# Reshaping an antibody against a sulfur carrier protein

Our target was the bacterial molybdopterin synthase sulfur carrier subunit: MKTIKIRYFAMLREETGKDWEDLKTNASNLVELFDELKGLYHFSLPREALRAAVNNSFCDWQEQLVDGSEVVLVPPVAGG

We began with this antibody Fv: VH: QVQLKESGPDLVQPSQTLSLTCTVSGFSLTDYAVHWVRQPPGKGLEWVGTLWPGGSNEYNSALKSRLSISRDTSKNQVFLKLSSLETEDTAMYYCTRGPPDSPDGGILDYWGQGTSVTVSS VL: DIQMTQTTSSLSASLGDRVTFSCRASQDVRDDVNWYQQKPDGTVKLLIFYSLFRVSGVPSRFSGSGSGTDYSLTIANLEQEDFATYFCQQELSSPITFGSGTKLEIK

A model of the two together, with the target as the first chain:
Amino acid sequence: MKTIKIRYFAMLREETGKDWEDLKTNASNLVELFDELKGLYHFSLPREALRAAVNNSFCDWQEQLVDGSEVVLVPPVAGG
Amino acid sequence: QVQLKESGPDLVQPSQTLSLTCTVSGFSLTDYAVHWVRQPPGKGLEWVGTLWPGGSNEYNSALKSRLSISRDTSKNQVFLKLSSLETEDTAMYYCTRGPPDSPDGGILDYWGQGTSVTVSS
Amino acid sequence: DIQMTQTTSSLSASLGDRVTFSCRASQDVRDDVNWYQQKPDGTVKLLIFYSLFRVSGVPSRFSGSGSGTDYSLTIANLEQEDFATYFCQQELSSPITFGSGTKLEIK
């Protein structure tokens, strides 16, 4: 069980009703985290349409999550 | 590749109407917003208005009474008309692209080269 | 309307220096801040969006930071091509508004 901070922008901000949240999760990587969030909020975009960042660095979806990670899901915007 | 290019007259007289064209390529006007932004000489950037992918407009309130933004989707063109010109309308005029669905669409990822407009008698 | 303030109108620096541009919003803009570079010939390009993220192709020497009302752009290892004017912009609410810009001049 780890606590991570998730920050939302654009459409994801609307779909969650939040700018950010602290989430307690057993997800080990970003794929598992996204699946958990999609189940909770029913995001309209598939994972393939988004980019993920951990601690301000874009990364692969297999990136491991550690306690205290700051995660951002970035919807389709400038520069792809 | 995404491109925007402004065209129109470089010198116009006060009280006349400015007509500018933004010609776009590499994307569809039904998928992205196009914004007009201007910069008076020696000053910063000022948002003029937006044409949204659905065809609706949003205008800077200071210019709204004199401003019209429209498009011809088949020609990939966005038009700006600014009536009752004043010398204060002298500026570099840019068209720029933004996302379709943001409340204000304000991440302006591609810009035209700009076209210089002087309003002088 | 949300006002974006860049109090410094110009900065002077040498090649290889680190410079930081400051921007303050009149209210919390929730990290919806973008940074633009305007070259002397008038060309404008987006560098940073959502206060933090570089656009593809922007060199890693550019970085953004900040939250709430206070935002910054930093250029490390200043190069000749970085000689330009830098604008912050909020996109939290309409009308979108820009700072007045900070011109970077090379000594």
């Amino acid at each position: 069980m780890k606590t991570i901070k998730i920050r939302y922008f654009a459409m994801l901000r609307e779909e969650t009703g939040k700018d950010w949240e602290d989430l307690k999760t057993n997800a080990s990587n970003l794929v598992e985290l996204f699946d958990e969030l999609k189940g909770l909020y029913h995001f309209s975009l598939p994972r393939e349409a988004l980019r993920a960042a951990v601690n301000n660095s874009f990364c692969d979806w297999q990136e491991q999550l550690v306690d205290g990670s700051e995660v951002v899901l970035v919807p389709p915007v400038a520069g792809g | 590749q995404v491109q925007l290019k402004e065209s129109g007259p470089d010198l116009v007289q006060p009280s006349q109407t400015l007509s500018l064209t933004c010609t776009v390529s590499g994307f569809s006007l039904t998928d992205y917003a196009v914004h007009w932004v201007r910069q008076p000489p020696g000053k910063g950037l000022e948002w003029v208005g937006t044409l949204w992918p659905g065809g609706s407009n949003e205008y800077n309130s200071a210019l709204k009474s004199r401003l019209s933004i429209s498009r011809d989707t088949s020609k990939n063109q966005v038009f700006l008309k600014l009536s009752s010109l004043e010398t204060e309308d002298t500026a570099m005029y840019y068209c720029t692209r933004g996302p379709p669905d943001s409340p204000d669409g304000g991440i302006l990822d591609y810009w035209g080269q700009g076209t210089s407009v002087t309003v002088s008698s | 309307d949300i006002q974006m303030t860049q109090t410094t109108s110009s900065l002077s620096a040498s090649l290889g220096d680190r410079v930081t541009f400051s921007c303050r919003a009149s209210q919390d803009v929730r990290d919806d801040v973008n940074w633009y570079q305007q070259k002397p010939d008038g060309t404008v390009k987006l560098l940073i969006f959502y206060s933090l993220f570089r656009v593809s192709g922007v060199p890693s020497r550019f970085s953004g930071s900040g939250s709430g009302t206070d935002y910054s752009l930093t250029i490390a290892n200043l190069e000749q091509e970085d000689f330009a004017t830098y604008f912050c912009q909020q996109e939290l609410s309409s009308p979108i508004t820009f700072g007045s810009g900070t011109k970077l001049e090379i000594k």

The site combined a hydrophobic patch, including target Phe9, Phe58, Val72 and Val74, with the charged residues Arg7, Arg13 and Asp19 and a tail running from Pro75 to Gly80. Numbering is sequential along each chain, with no antibody scheme. Nothing was measured: the complexes were predicted, and binding effects were inferred by scoring their interfaces.

## 1. Heavy-chain Asp109 and light-chain Ser56

The first candidate put phenylalanine in place of heavy-chain Asp109 in CDR-H3, and arginine in place of light-chain Ser56 in CDR-L2. It ranked far worse than the start.

The aspartate had rested against target Ala78, while the serine had no consistent partner. The new complex could not be modelled reliably, so contacts offered no explanation, and we kept the starting design.

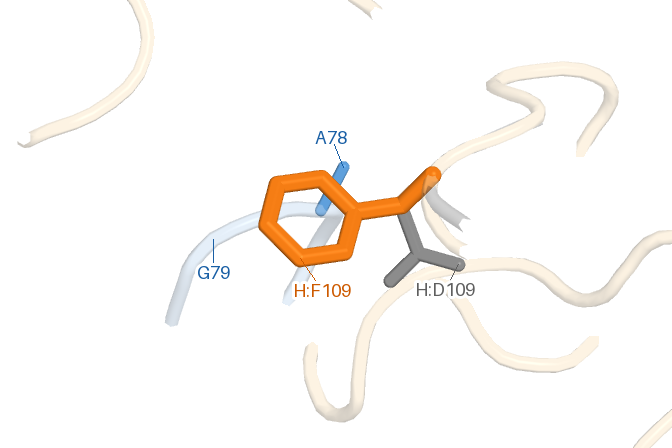
Phenylalanine (orange) in place of heavy-chain Asp109 (gray), overlaid on the earlier pose beside target Ala78 and Gly79 (blue). Only one of the repeated predictions is pictured each time, with dashes for its possible hydrogen bonds; the text goes by what most predictions agree on, which may be fewer bonds.

## 2. Heavy-chain Asp109 and light-chain Phe49

Next came tryptophan in place of heavy-chain Asp109, with tyrosine in place of light-chain framework residue Phe49. Predicted binding was greatly reduced.

Phe49 had lain against target Phe58, Val74 and Val77, and again no dependable pose emerged. Both discarded candidates had an aromatic at heavy-chain 109, hinting that bulk fitted poorly there, although neither tested it alone.

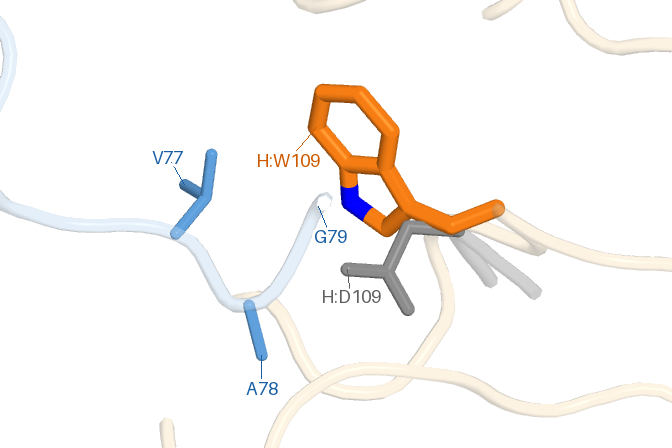
Tryptophan in place of heavy-chain Asp109, with target Val77, Ala78 and Gly79.

## 3. Light-chain Asp31

With glutamine in place of light-chain Asp31 in CDR-L1, predicted affinity was higher, and we had a new running best.

The aspartate had formed a salt bridge with target Arg7. Glutamine instead hydrogen-bonded to that arginine and packed against it, retaining contact with target Phe9. Its longer, neutral side chain apparently fitted well enough to outweigh the lost charge pair.

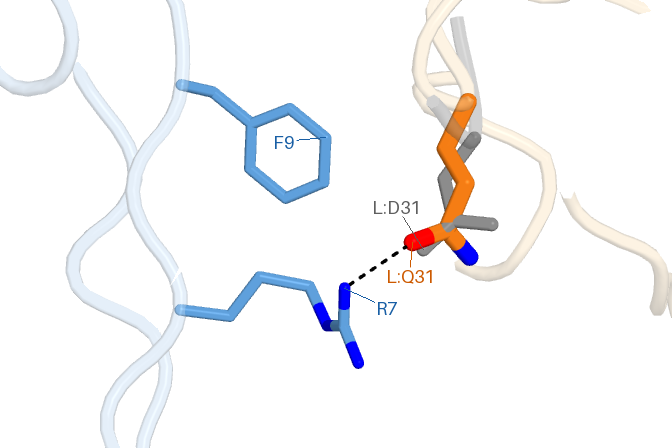
Glutamine in place of light-chain Asp31, with target Arg7 and Phe9.

## 4. Heavy-chain Pro100 and light-chain Gln31

This candidate had glutamine in place of heavy-chain Pro100 in CDR-H3 and glycine in place of light-chain Gln31. It was inferior by the score.

Neither residue at heavy-chain 100 engaged the target steadily. Glycine, however, lost the hydrogen bond and only grazed target Arg7 and Phe9, making it the likelier cause.

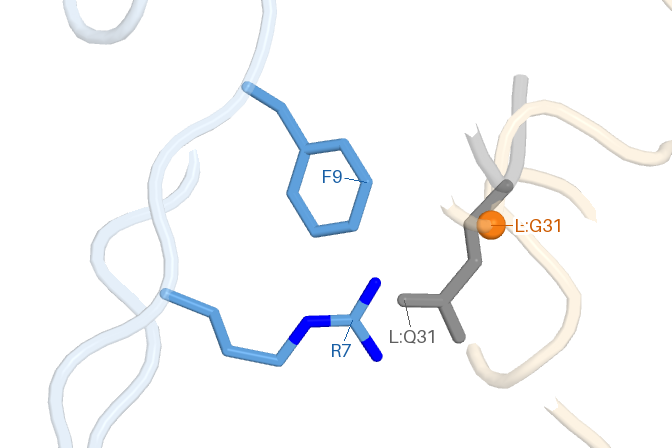
Glycine in place of light-chain Gln31, with target Arg7 and Phe9.

## 5. Heavy-chain Pro103 and Asp104

In heavy-chain CDR-H3, lysine in place of Pro103 and isoleucine in place of Asp104 left predicted binding essentially unchanged.

Proline had brushed target Glu14, and aspartate had leaned on Ala10. Lysine skimmed target Ala10, Met11 and Glu14, while isoleucine skimmed Ala10, Pro76 and Val77. Such glancing contacts seemed to add little, and neither substitution was kept.

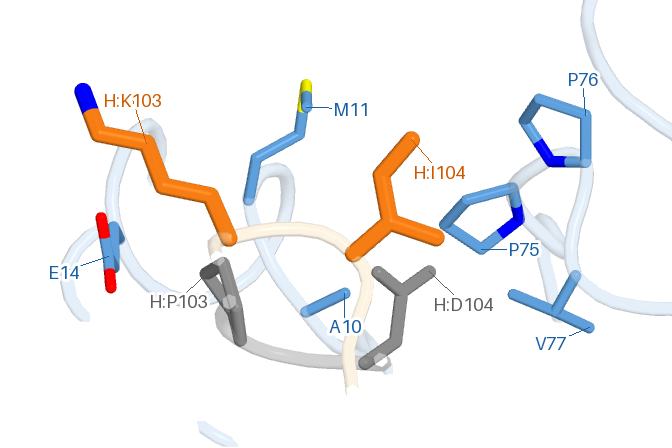
Lysine and isoleucine in place of heavy-chain Pro103 and Asp104, with target Ala10, Met11, Glu14 and Pro75 to Val77.

## 6. Heavy-chain Tyr110 and light-chain Tyr50

Here we had isoleucine in place of heavy-chain Tyr110 in CDR-H3 and lysine in place of light-chain Tyr50 in CDR-L2. The candidate was expected to be a much weaker binder.

Tyr110 had scarcely reached target Gly79, whereas Tyr50 had covered Phe9, Val74 and Val77. A charge on that greasy surface was plausibly costly, but there was no trustworthy pose to check.

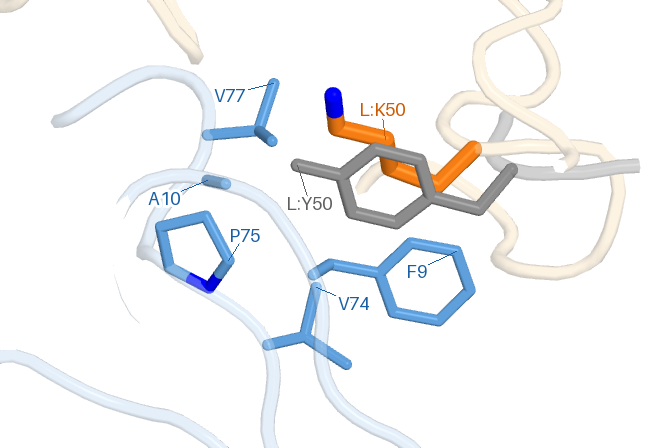
Lysine in place of light-chain Tyr50, with target Phe9, Val74 and Val77.

## 7. Light-chain Tyr50 and Phe53

Valine in place of Tyr50 and tyrosine in place of Phe53, both in light-chain CDR-L2, ranked far worse than the running best.

Phe53 had contacted target Ala53, Asn56, Phe58, Val72 and Val74. The new placement was too uncertain to interpret, though a second collapse on replacing Tyr50 suggested that its ring mattered.

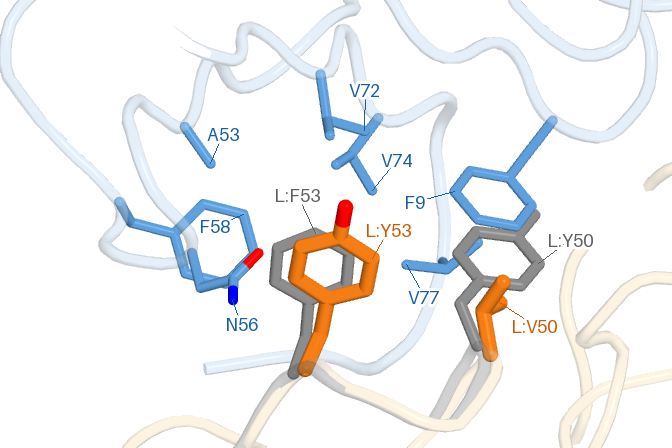
Valine and tyrosine in place of light-chain Tyr50 and Phe53, overlaid on the earlier pose with target Phe9, Phe58, Val72 and Val74.

## 8. Light-chain Arg30 and Leu52

The light chain then received lysine in place of Arg30 in CDR-L1 and glycine in place of Leu52 in CDR-L2. Predicted binding improved, and both were carried forward.

Lysine preserved the backbone hydrogen bond to target Arg13 and the salt bridge with Asp19, and now packed against both. It also avoided the close approach of like charges between Arg30 and target Arg13, which may have helped. Glycine gave up a faint touch on target Asn56, while heavy-chain Pro103 settled against target Glu14. The two substitutions' contributions could not be separated.

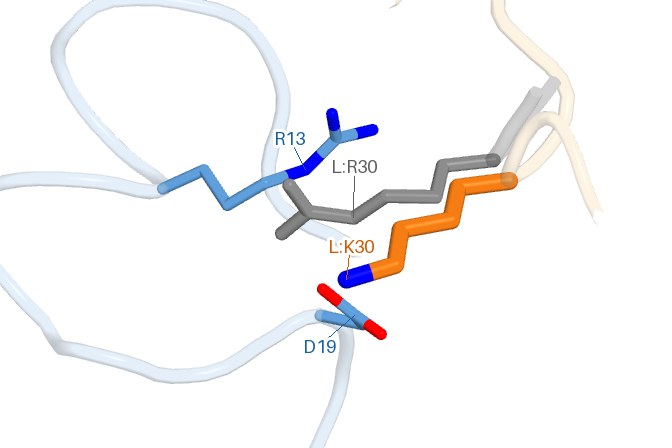
Lysine in place of light-chain Arg30, with target Arg13 and Asp19.

## 9. Light-chain Phe49 and Phe53

Leucine in place of both light-chain Phe49 and Phe53 was superior by the score and became the running best.

Phe49 had been pressing on target Val74, Val77 and Ala78; its replacement merely brushed Phe58, Val74 and Val77. Leu53 retained target Ala53, Asn56 and Phe58, exchanging Val72 and Val74 for Ser57.

Meanwhile, heavy-chain Pro99 met target Pro75, and target Ala78 gained packing from heavy-chain Tyr110 and a hydrogen bond to its backbone from Asp109. Heavy-chain Asp104 left target Ala10, and light-chain Tyr50 left target Val77. Perhaps the smaller side chains let the whole interface resettle.

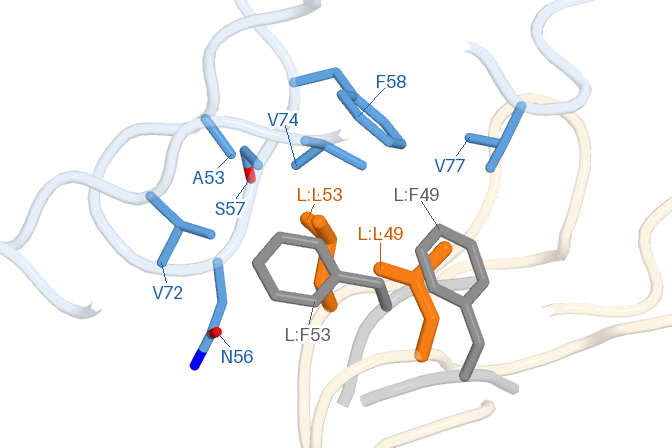
Leucines in place of light-chain Phe49 and Phe53, with target Ala53, Asn56, Ser57, Phe58 and Val74.

## 10. Light-chain Gln31 and Tyr50

With tyrosine in place of light-chain Gln31 and phenylalanine in place of light-chain Tyr50, predicted affinity was far lower.

Tyr31 still lay against target Arg7 and Phe9, but without the hydrogen bond. Phe50 held target Phe9, Val72 and Val74 but lost Pro75. Since most packing survived, the missing amide or hydroxyl may have mattered.

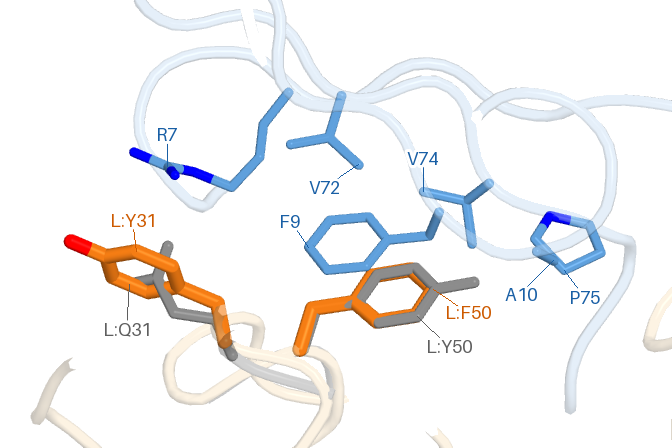
Tyrosine and phenylalanine in place of light-chain Gln31 and Tyr50, with target Arg7, Phe9, Val72, Val74 and Pro75.

## 11. Heavy-chain Arg97

Glutamate in place of heavy-chain Arg97, at the base of CDR-H3, ranked about the same and was not retained.

Arginine had only grazed target Val77 and Ala78, and glutamate made no lasting contact. Although light-chain Ser56 lost touch with target Gly79, the charge reversal seemed too peripheral to matter.

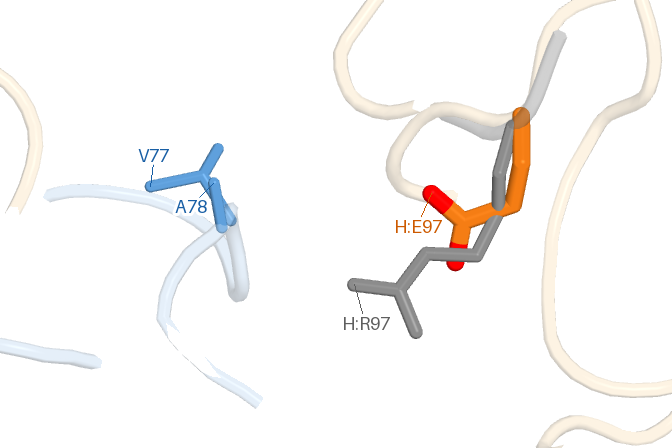
Glutamate in place of heavy-chain Arg97, with target Val77 and Ala78.

## 12. Heavy-chain Pro103 and Asp104

This time the heavy chain carried arginine in place of Pro103 and tyrosine in place of Asp104. The candidate was expected to be a stronger binder and took over as the running best.

Proline had been resting on target Ala10, Met11 and Glu14; arginine instead made a backbone-to-backbone hydrogen bond with Met11. Where aspartate had lacked a steady partner, tyrosine reached target Met11, Leu45, Pro75 and Pro76, a nonpolar cluster that plausibly suited its ring.

In the light chain, Leu49 gained target Phe58, and Arg54 paired backbones with target Asn56. Heavy-chain Pro99 and light-chain Tyr50 released target Pro75, and light-chain Asp32 released target Phe9.

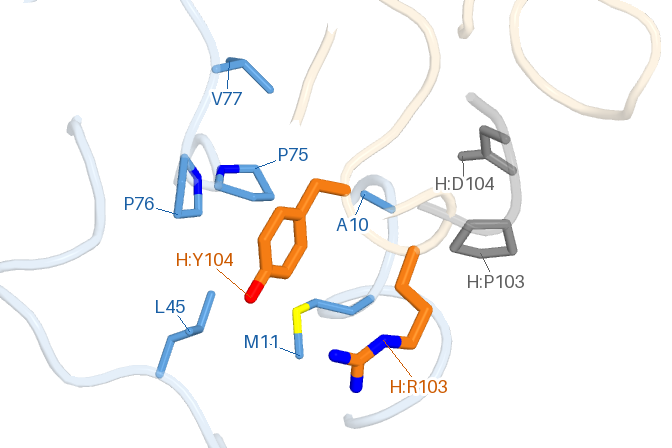
Arginine and tyrosine in place of heavy-chain Pro103 and Asp104, with the old binder overlaid on the new pose near target Met11, Leu45, Pro75 and Pro76.

## 13. Heavy-chain Arg103

Glycine in place of heavy-chain Arg103 reduced predicted binding.

The backbone bond to target Met11 disappeared, as did light-chain Lys30's hydrogen bond to target Arg13. Heavy-chain Tyr104 traded target Pro75 and Pro76 for Ala10, and renewed light-chain packing on target Phe9 and Pro75 did not compensate. Why would a backbone bond depend on the side chain? Probably glycine made the loop too flexible to hold it.

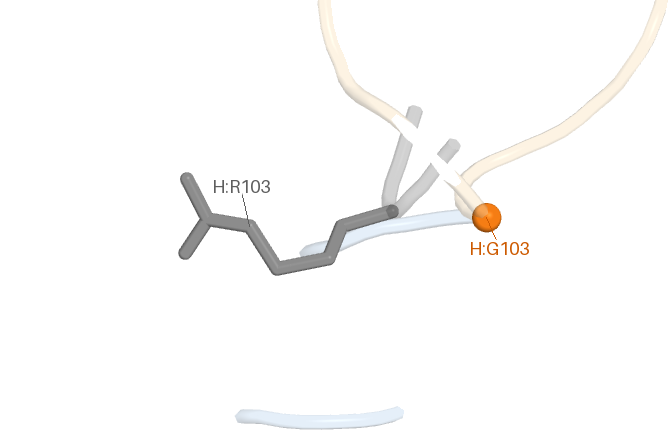
Glycine in place of heavy-chain Arg103, with the old binder overlaid on the new pose and no target residue near enough to draw.

## 14. Heavy-chain Ala33 and light-chain Leu49

Serine in place of heavy-chain Ala33 in CDR-H1 came with phenylalanine in place of light-chain Leu49. The pair ranked worse.

Heavy-chain 33 had no steady contact either way. Phenylalanine added target Val74 to Phe58, and heavy-chain Arg103 gained packing on target Met11. But heavy-chain Tyr104 lost target Pro75, while light-chain Tyr50 and Leu53 lost target Val72 and Ala53, respectively. The larger ring may have displaced its neighbours.

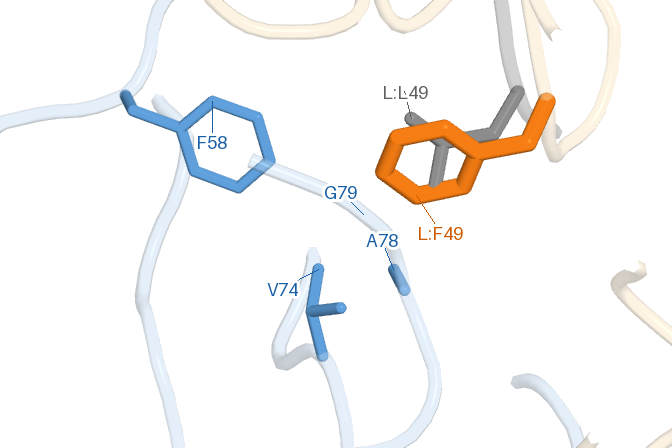
Phenylalanine in place of light-chain Leu49, with target Phe58, Val74, Ala78 and Gly79.

## 15. Heavy-chain Ala33

On its own, serine in place of heavy-chain Ala33 left predicted affinity about level, so alanine stayed.

The position still had no regular partner, although heavy-chain Pro100 picked up target Pro76. This pointed toward phenylalanine as the source of the preceding loss.

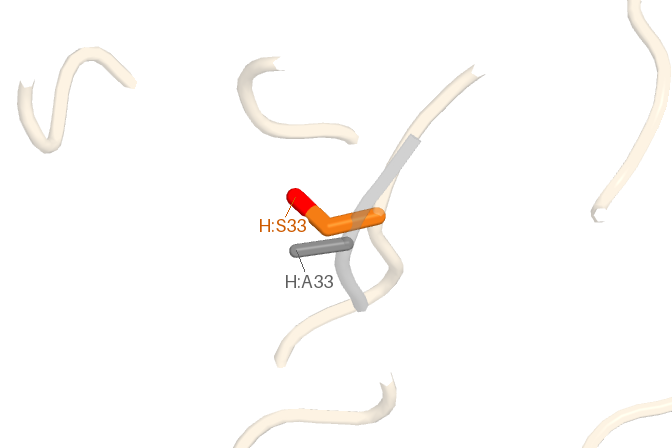
Serine in place of heavy-chain Ala33, with no target residue near enough to draw.

## 16. Light-chain Leu49 and Leu92

The light chain took phenylalanine in place of Leu49 and lysine in place of Leu92 in CDR-L3. Predicted binding was roughly unchanged, and the running best stood.

Both residues at light-chain 92 just brushed target Arg13. Phenylalanine reached target Val74 and Val77 besides Phe58, and heavy-chain Arg103 again packed against target Met11, but contacts with target Pro75, Val72 and Ser57 were lost elsewhere. Any penalty for this ring therefore seemed to depend on context.

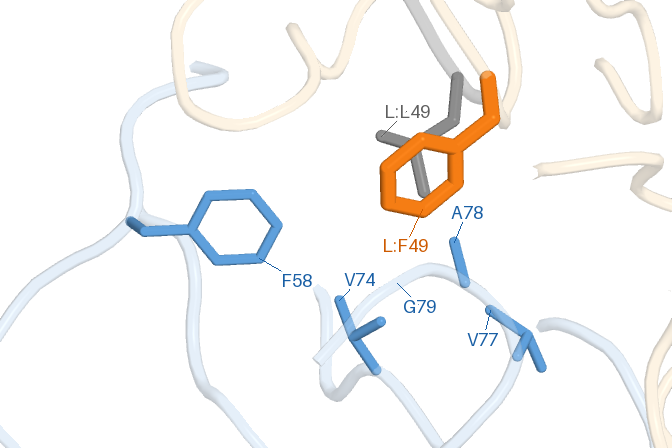
Phenylalanine in place of light-chain Leu49, with target Phe58, Val74 and Val77.

## The resulting design

Candidate 12 was best overall and ranked far better than the start: VH: QVQLKESGPDLVQPSQTLSLTCTVSGFSLTDYAVHWVRQPPGKGLEWVGTLWPGGSNEYNSALKSRLSISRDTSKNQVFLKLSSLETEDTAMYYCTRGPPDSRYGGILDYWGQGTSVTVSS VL: DIQMTQTTSSLSASLGDRVTFSCRASQDVKQDVNWYQQKPDGTVKLLILYSGLRVSGVPSRFSGSGSGTDYSLTIANLEQEDFATYFCQQELSSPITFGSGTKLEIK

It carried light-chain Lys30, Gln31, Leu49, Gly52 and Leu53, plus heavy-chain Arg103 and Tyr104, and its interface was predicted with confidence.

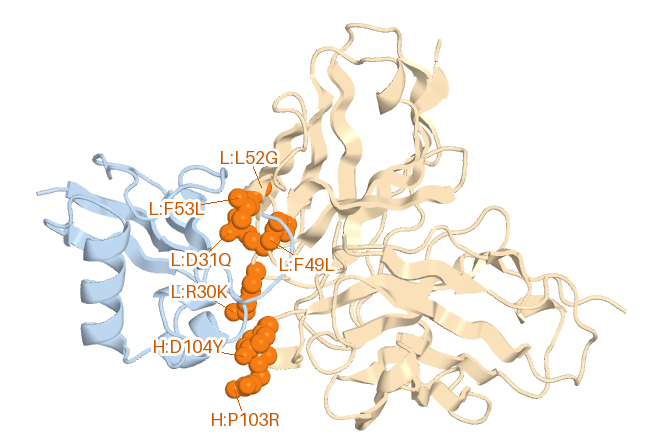
The whole final complex, with the target pale blue, the binder pale orange and side chains differing from the start as orange spheres.

So what did this target want? At its charged edge, the predictions favored light-chain lysine at 30 against target Asp19, a hydrogen-bonding glutamine at 31 against Arg7, and the original aspartate at 32 against Arg13. Over the hydrophobic patch, they favored light-chain tyrosine at 50, flanked by leucines at 49 and 53, though the preference at 49 was less certain.

In the heavy chain, they favored arginine at 103, bonded through its backbone to target Met11, together with tyrosine at 104 on the neighbouring nonpolar cluster. Heavy-chain Pro99, Ile107 and Asp109 and light-chain Val55 and Ser56 held the target's tail.

The predictions disfavored glycine at heavy-chain 103. From paired substitutions only, they also argued against glycine or tyrosine at light-chain 31, aromatics at heavy-chain 109, and replacing light-chain Tyr50.